User: How does a nanobody get a grip on a patch of mostly greasy helix surface, bordered by a strand, loops and a few charges? My target is a HIT domain-containing protein from Pseudomonadota.

Target sequence: MNGFVLDPRLENDSTSIMVTGLCDLRLSRDARWPWLILVPRRAGITEIFELTPLDQVLLAFETELTATALNQITGAAKINIGALGNIVRQLHVHVIARFEGDANWPGPVWGFGRAEPYEDAKRDEFIAKLREALSS

Starting nanobody: QVQLVESGGGMVQPGGSLRLSCAASGFTFSKALMSWVRRAPGKGPEWVSTISRNGGSTNYADSVKGRFTISRDNAKNTLYLQMNSLKPEDTALYYCAAFHFTEIEPHWGQGTQVTVSS

Modelled complex:
């Protein structure tokens, strides 16, 4: 990609799942929620409206497919979707599985408590399930 | 092998209509997001329209809204573009493109020429 570089904070706070047509799709290291992150691979983009109209449609397409796969794998009560960039300015879209009674329910995941790491085997197993579902 | 073959282009007077077709083979058509993109002489590619996998959602460039209609027939593996009220600025080579979740590069057709002039 022409000059695209993943923000170091996104790299530090997540593990790669796969590269999609538009995005670097990642799993948050915070195991408290099944938490996916889509990062459009376009250099210098901080806001959705900076994407070309086609890329905006592609982002919506990839967000829908990602949310669908996450819901099917986890059985989530709800999917939360949002883009917050006050600290990490690079455009990224969160897709998060939520369950009644999960950490901070019914509040949002942002700003709540401290991240809890995955056990490596459980993280790798979850990534493998996601890759399989999204590649079919 | 993946093939996208556009047809239906030609010469037409301003205000006229054309219907473009794109025949697809070599992939599961119903899983692809499909677009029309055009390239006018001396210009780079310009996105025209996109249609969702099941045809339920469509998007258009401002320059064509109200005049062009994208559609698809998943049983026939065919994408369409109905172009009405054509203007000289619509003159371009029109390509269909297929986008897949897992593929970095879209698949492109060879294009069909649309020429709008008196």
């Amino acid at each position: 990609m022409n000059g695209f570089v993943l923000d170091p904070r996104l790299e530090n706070d997540s593990t790669s799942i796969m590269v999609t047509g538009l995005c670097d799709l990642r799993l948050s290291r915070d195991a408290r929620w099944p938490w996916l992150i889509l990062v459009p691979r376009r250099a210098g983009i901080t806001e959705i409206f900076e994407l070309t109209p086609l890329d905006q449609v592609l982002l919506a397409f990839e967000t829908e497919l990602t949310a669908t796969a996450l819901n099917q794998i986890t059985g989530a009560a709800k999917i939360n979707i949002g883009a917050l960039g006050n600290i990490v300015r690079q455009l990224h879209v969160h897709v998060i599985a939520r369950f009644e009674g999960d950490a901070n329910w019914p509040g949002p995941v942002w700003g709540f408590g401290r991240a809890e790491p995955y056990e490596d085997a459980k993280r790798d197993e979850f990534i493998a399930k996601l890759r399989e579902a999204l590649s079919s | 092998q993946v093939q996208l073959v556009e047809s239906g282009g030609g010469m037409v007077q301003p205000g006229g209509s054309l219907r473009l077709s794109c025949a697809a083979s070599g992939f599961t058509f119903s899983k692809a997001l499909m677009s029309w993109v055009r390239r006018a002489p001396g210009k780079g590619p310009e996105w025209v329209s996109t249609i969702s996998r099941n045809g339920g959602s469509t998007n258009y460039a401002d320059s064509v809204k109200g005049r062009f209609t994208i559609s698809r027939d998943n049983a026939k593996n065919t994408l369409y573009l109905q172009m009405n009220s054509l203007k000289p600025e619509d003159t371009a080579l029109y390509y269909c493109a297929a986008f897949h979740f897992t593929e970095i590069e879209p698949h492109w057709g060879q294009g069909t020429q649309v020429t709008v002039s008196s």

Expert: It has to cover the nonpolar surface while accommodating the polar groups around it. At the start, binder Leu33, Trp47, Thr50, Arg53, Asn59 and Phe99 meet the target helix running through Pro53 to Leu65. Binder Phe101, Thr102 and Ile104 reach the region around target Met18 and the C-terminus. Numbering is sequential along each chain, with no antibody scheme. All structures and binding effects here are computed, not measured.

User: What does I104V do in CDR3?

Expert: Predicted binding is essentially unchanged, so the starting design remains the baseline. Ile104 rests against target Val19, while the shorter valine only grazes Val19, Thr20, Gly21 and Arg41. Snug packing there seems to add little.

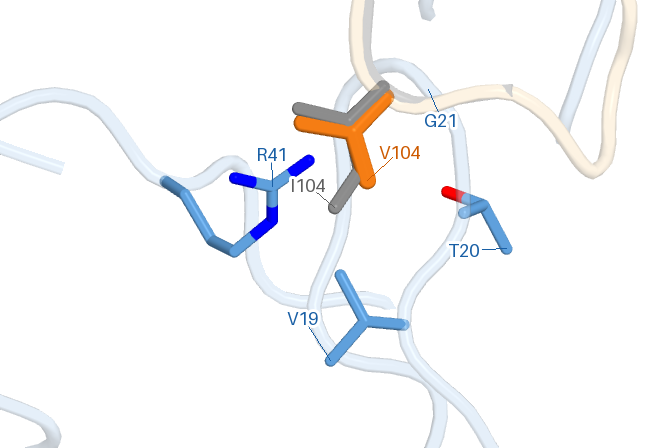
I104V is shown with the old side chain in gray, the new in orange, and target Val19, Thr20, Gly21 and Arg41 in blue. Only one of the repeated predictions is pictured each time, with dashes for its possible hydrogen bonds; only those that persist from model to model count as bonds in the text.

User: And L33F, in CDR1?

Expert: It is predicted to improve binding and becomes the baseline. Leucine touches target Leu58 and Phe61; phenylalanine keeps both and reaches Leu65. Binder Trp47 gains target Val57, and binder Thr50 and Ser52 gain Phe61, although binder Arg53 loses Phe61 and its salt bridge to Glu64. Broader coverage of the nonpolar helix plausibly outweighs those losses.

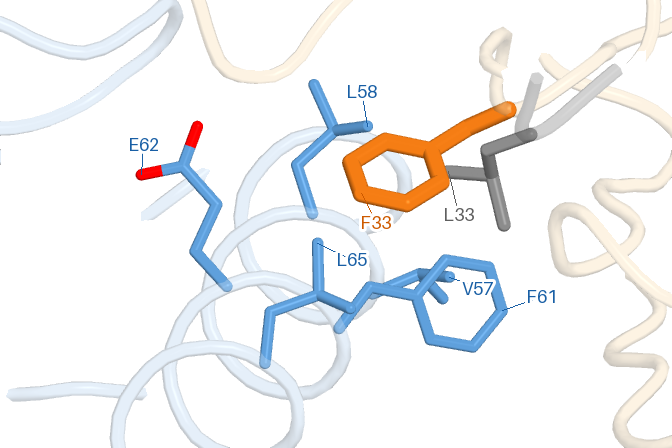
L33F is shown with target Val57, Leu58, Phe61, Glu62 and Leu65.

User: What about I104L?

Expert: Predicted binding is weaker, so Ile104 stays. In this baseline it contacts target Met1 and Val19, whereas leucine keeps only Val19. The two side chains are isomers, which points to shape as the cause.

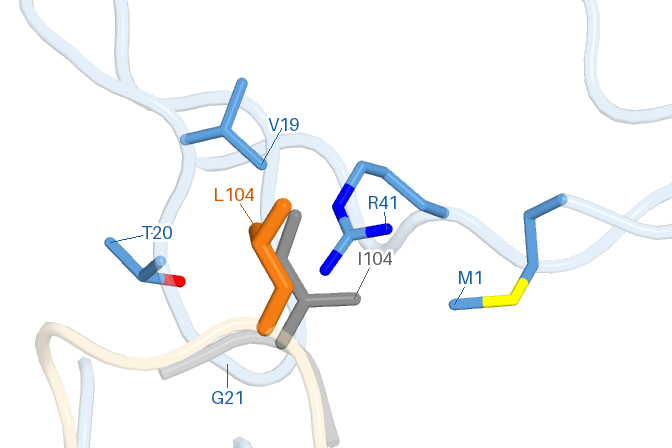
I104L appears beside target Met1, Val19, Thr20, Gly21 and Arg41.

User: And I104T?

Expert: This mutant has stronger predicted binding and is carried forward. Threonine also keeps target Val19 and loses Met1, so contacts alone do not separate it from leucine. Perhaps the position prefers branching close to the backbone, shared by isoleucine, valine and threonine, with a hydroxyl better suited to any surrounding water.

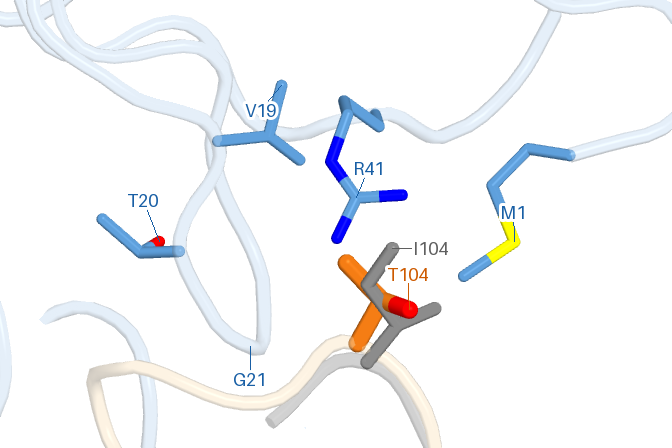
I104T appears beside target Met1, Val19, Thr20, Gly21 and Arg41.

User: How does F99P, in CDR3, fare?

Expert: It is predicted to impair binding severely and is dropped. Phe99 lies against target Leu54 and Leu58, but the mutant cannot be placed reliably, so its contacts are unknown. Proline removes the aromatic ring and restricts the backbone, either of which could matter.

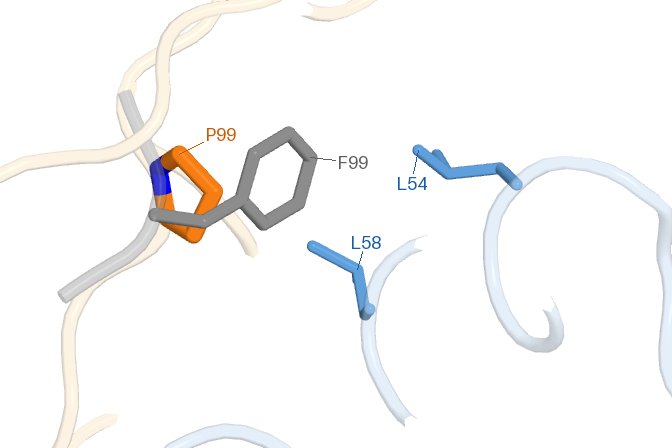
F99P is overlaid on the earlier design's pose, with target Leu54 and Leu58.

User: What about F99M?

Expert: Predicted binding is much weaker, and Phe99 stays. Methionine still reaches target Leu54 and Leu58, but binder Phe33 loses Leu58. With the proline result, this suggests that the rigid ring supports neighboring packing in a way a flexible chain cannot.

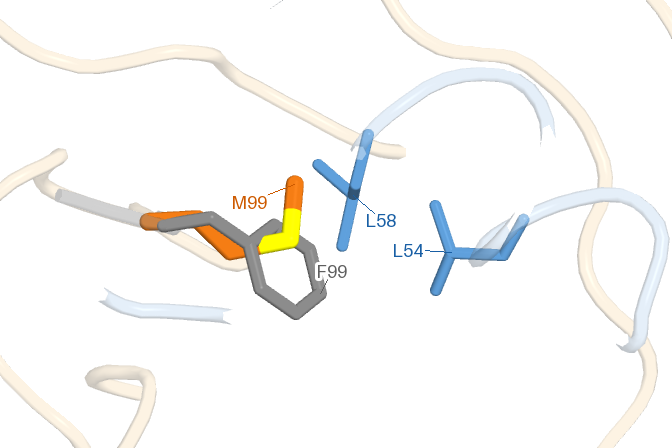
F99M is shown with target Leu54 and Leu58.

User: What happens with F33E?

Expert: The mutation greatly impairs predicted binding and is not kept. Of target Leu58, Phe61 and Leu65, glutamate retains only Phe61. Binder Ser57 also loses Phe61, and binder Thr104 loses Val19. A carboxylate is costly to pull out of water, and this nonpolar patch probably offers little in return.

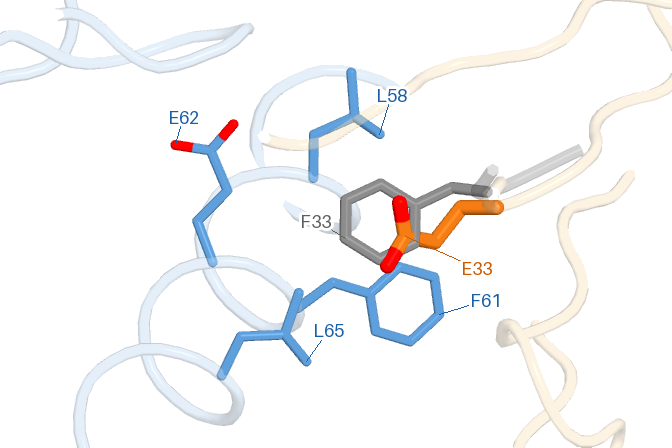
F33E is shown with target Leu58, Phe61, Glu62 and Leu65.

User: And S57T, in CDR2?

Expert: Predicted binding is about the same, so the baseline keeps serine. Both residues touch target Phe61, and the extra methyl group appears to be tolerated without adding anything useful.

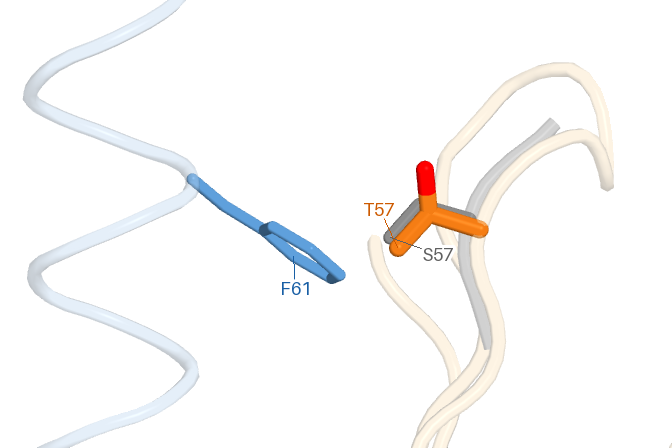
S57T appears next to target Phe61.

User: What does K31H do in CDR1?

Expert: It is predicted to impair binding, so Lys31 remains. Lysine lies against Ser136, the target's terminal residue, and hydrogen-bonds to its backbone. Histidine keeps the contact without the bond, possibly because it lacks lysine's reach and dependable positive charge.

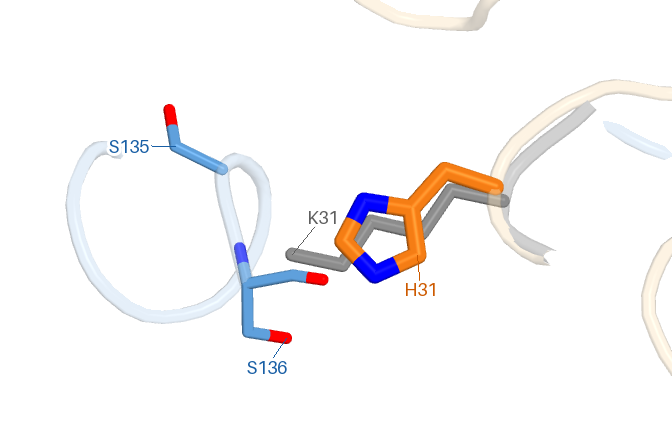
K31H is shown with target Ser135 and Ser136.

User: How about F101W, in CDR3?

Expert: Weaker binding is predicted, and the mutation is set aside. Phe101 nestles among target Met18, Thr20, Glu62, Leu65 and Leu134, with a backbone-to-backbone hydrogen bond to Gly21. Tryptophan preserves most of this and adds a hydrogen bond to the Leu134 backbone, but loses Met18. The new bond apparently does not compensate for the altered fit.

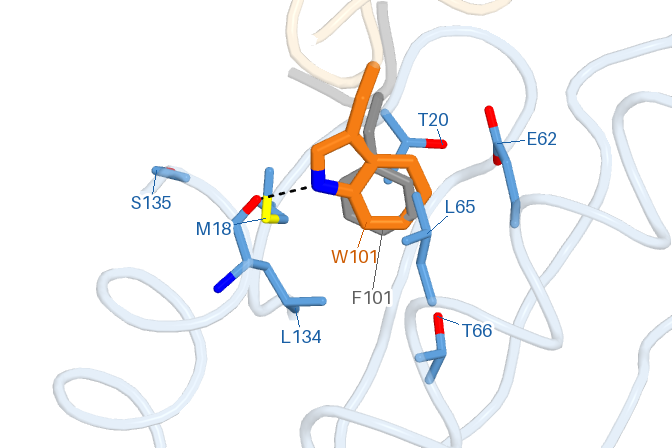
F101W appears among target Met18, Thr20, Glu62, Leu65 and Leu134.

User: What does the reversal F33L do now?

Expert: It weakens predicted binding, so Phe33 stays. Leucine here touches only target Phe61. Binder Arg53 recovers Phe61 and the Glu64 salt bridge, while binder Trp47 loses Val57 and binder Thr50 and Ser52 lose Phe61. Again, the wider packing seems worth more than the salt bridge.

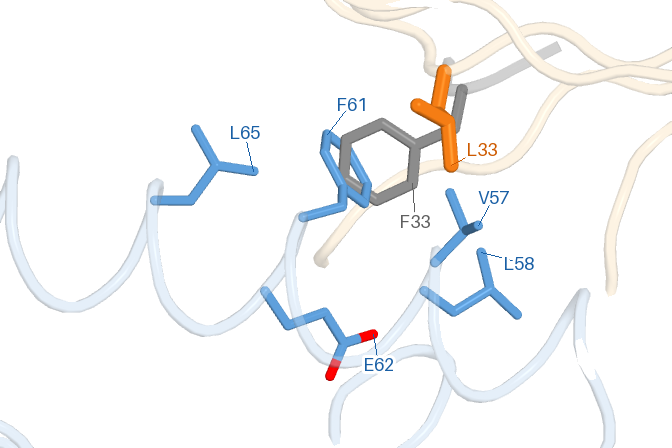
F33L is shown with target Val57, Leu58, Phe61, Glu62 and Leu65.

User: And E103S, in CDR3?

Expert: Predicted binding is weaker, and glutamate is retained. Either residue only brushes target Thr20 and Gly21, so the contacts do not explain the result. The lost charge might affect the loop's shape or longer-range attraction.

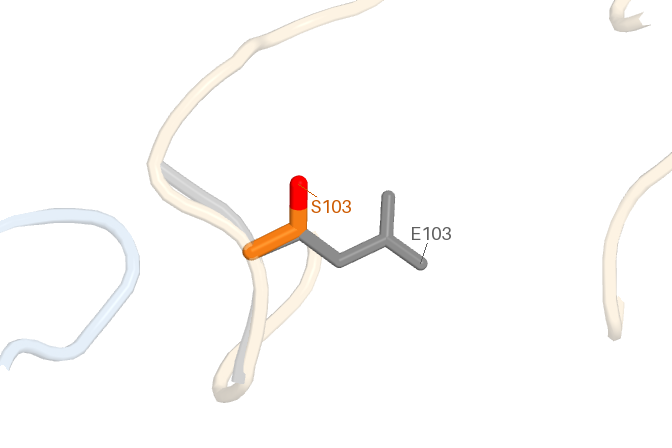
E103S is shown with no target residue near enough to draw.

User: What about R53L, in CDR2?

Expert: This mutation is predicted to impair binding and is left out. Both side chains contact target Leu65, and the Glu64 salt bridge is already absent from the baseline, so no lost contact accounts for it. Arginine may suit the spot by pairing a nonpolar stem with a charged, water-friendly tip.

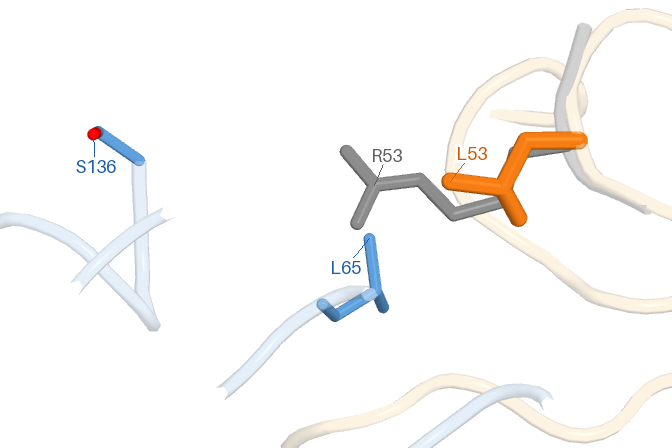
R53L appears with target Leu65 and Ser136.

User: How does N59W, also in CDR2, turn out?

Expert: Predicted binding is far weaker, so Asn59 stays. Asparagine touches target Val57, and tryptophan adds Phe61. However, binder Ser57 loses Phe61, binder Thr104 loses Val19, and binder Lys31 loses its hydrogen bond to Ser136. Such scattered losses suggest that the bulky ring shifts the whole nanobody.

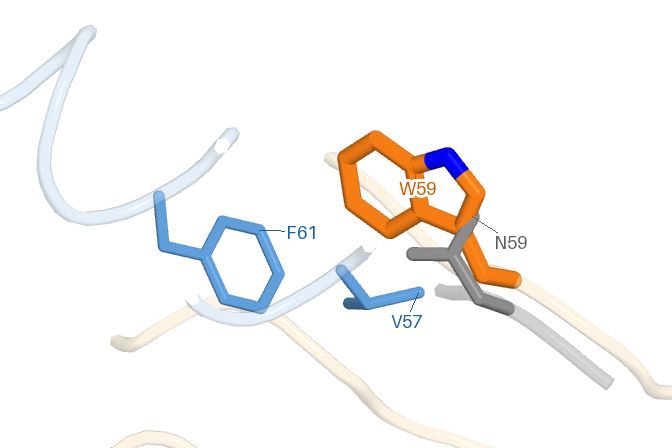
N59W is shown with target Val57 and Phe61.

User: And H100M, in CDR3?

Expert: It is predicted to improve binding and joins the baseline. Histidine and methionine both make only glancing contact with target Gly21, which leaves the gain unexplained. Methionine might help settle the loop between binder Phe99 and Phe101.

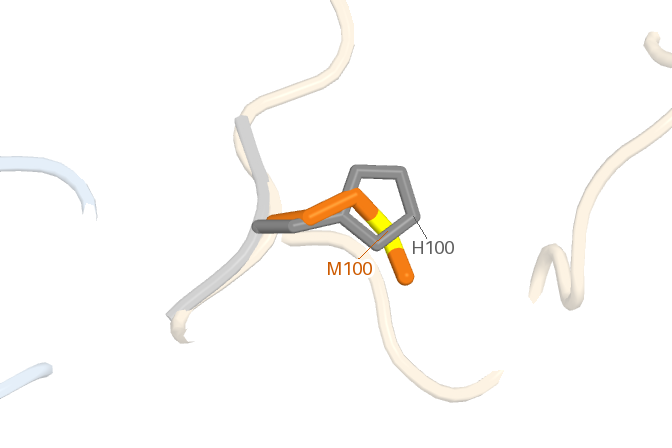
H100M is shown with no target residue near enough to draw.

User: What does F101L do?

Expert: Predicted binding is weaker, so Phe101 is kept. Leucine holds the backbone bond to target Gly21 and still meets Thr20, Glu62, Leu65 and Leu134, but loses Met18, as tryptophan does. Phenylalanine seems to fit this pocket better than either the smaller or the larger residue.

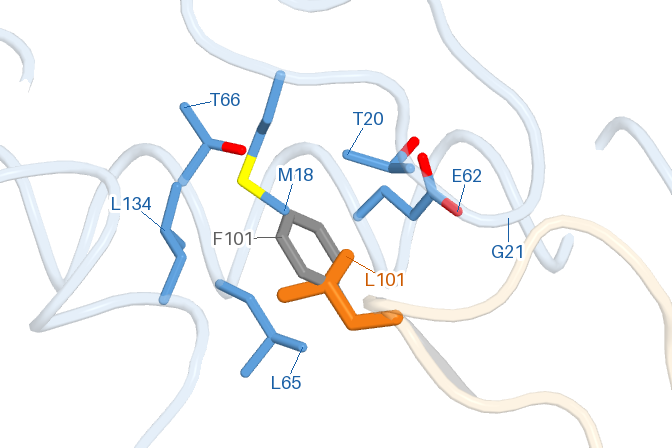
F101L appears among target Met18, Thr20, Gly21, Glu62, Leu65 and Leu134.

User: Which design comes out best overall?

Expert: The one carrying L33F, H100M and I104T, whose predicted binding is much stronger than the starting design's, with a confidently modelled interface.

Final sequence: QVQLVESGGGMVQPGGSLRLSCAASGFTFSKAFMSWVRRAPGKGPEWVSTISRNGGSTNYADSVKGRFTISRDNAKNTLYLQMNSLKPEDTALYYCAAFMFTETEPHWGQGTQVTVSS

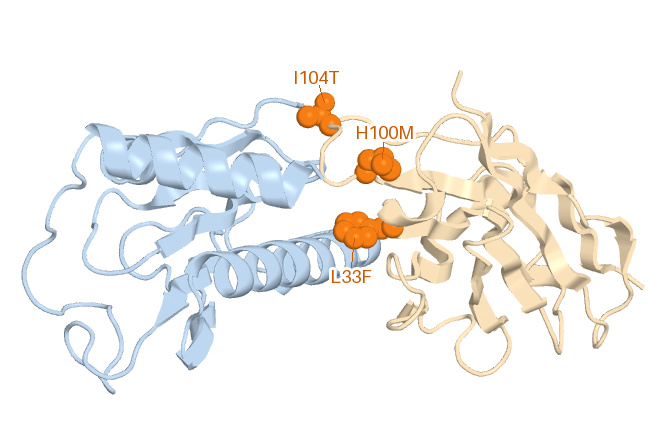
The whole final complex shows the target in pale blue, the binder in pale orange, and the mutated side chains at 33, 100 and 104 as orange spheres.

User: So what does this target want from a binder?

Expert: The predictions favor phenylalanine at the core binder positions: 33 against target Leu58, Phe61 and Leu65, 99 against Leu54 and Leu58, and 101 in the pocket by Met18, with its backbone bonded to Gly21. Binder Trp47 and small CDR2 side chains complete the cover over target Val57 and Phe61.

Around that core, they favor binder Lys31 for its hydrogen bond and a small, branched, polar threonine at 104. They also prefer Arg53, Met100 and Glu103, for reasons the contacts leave open. They disfavor a negative charge or leucine at 33, proline or methionine at 99, resizing 101, leucine at 104, and a bulky ring at 59, where a local gain in contact comes with losses across the interface.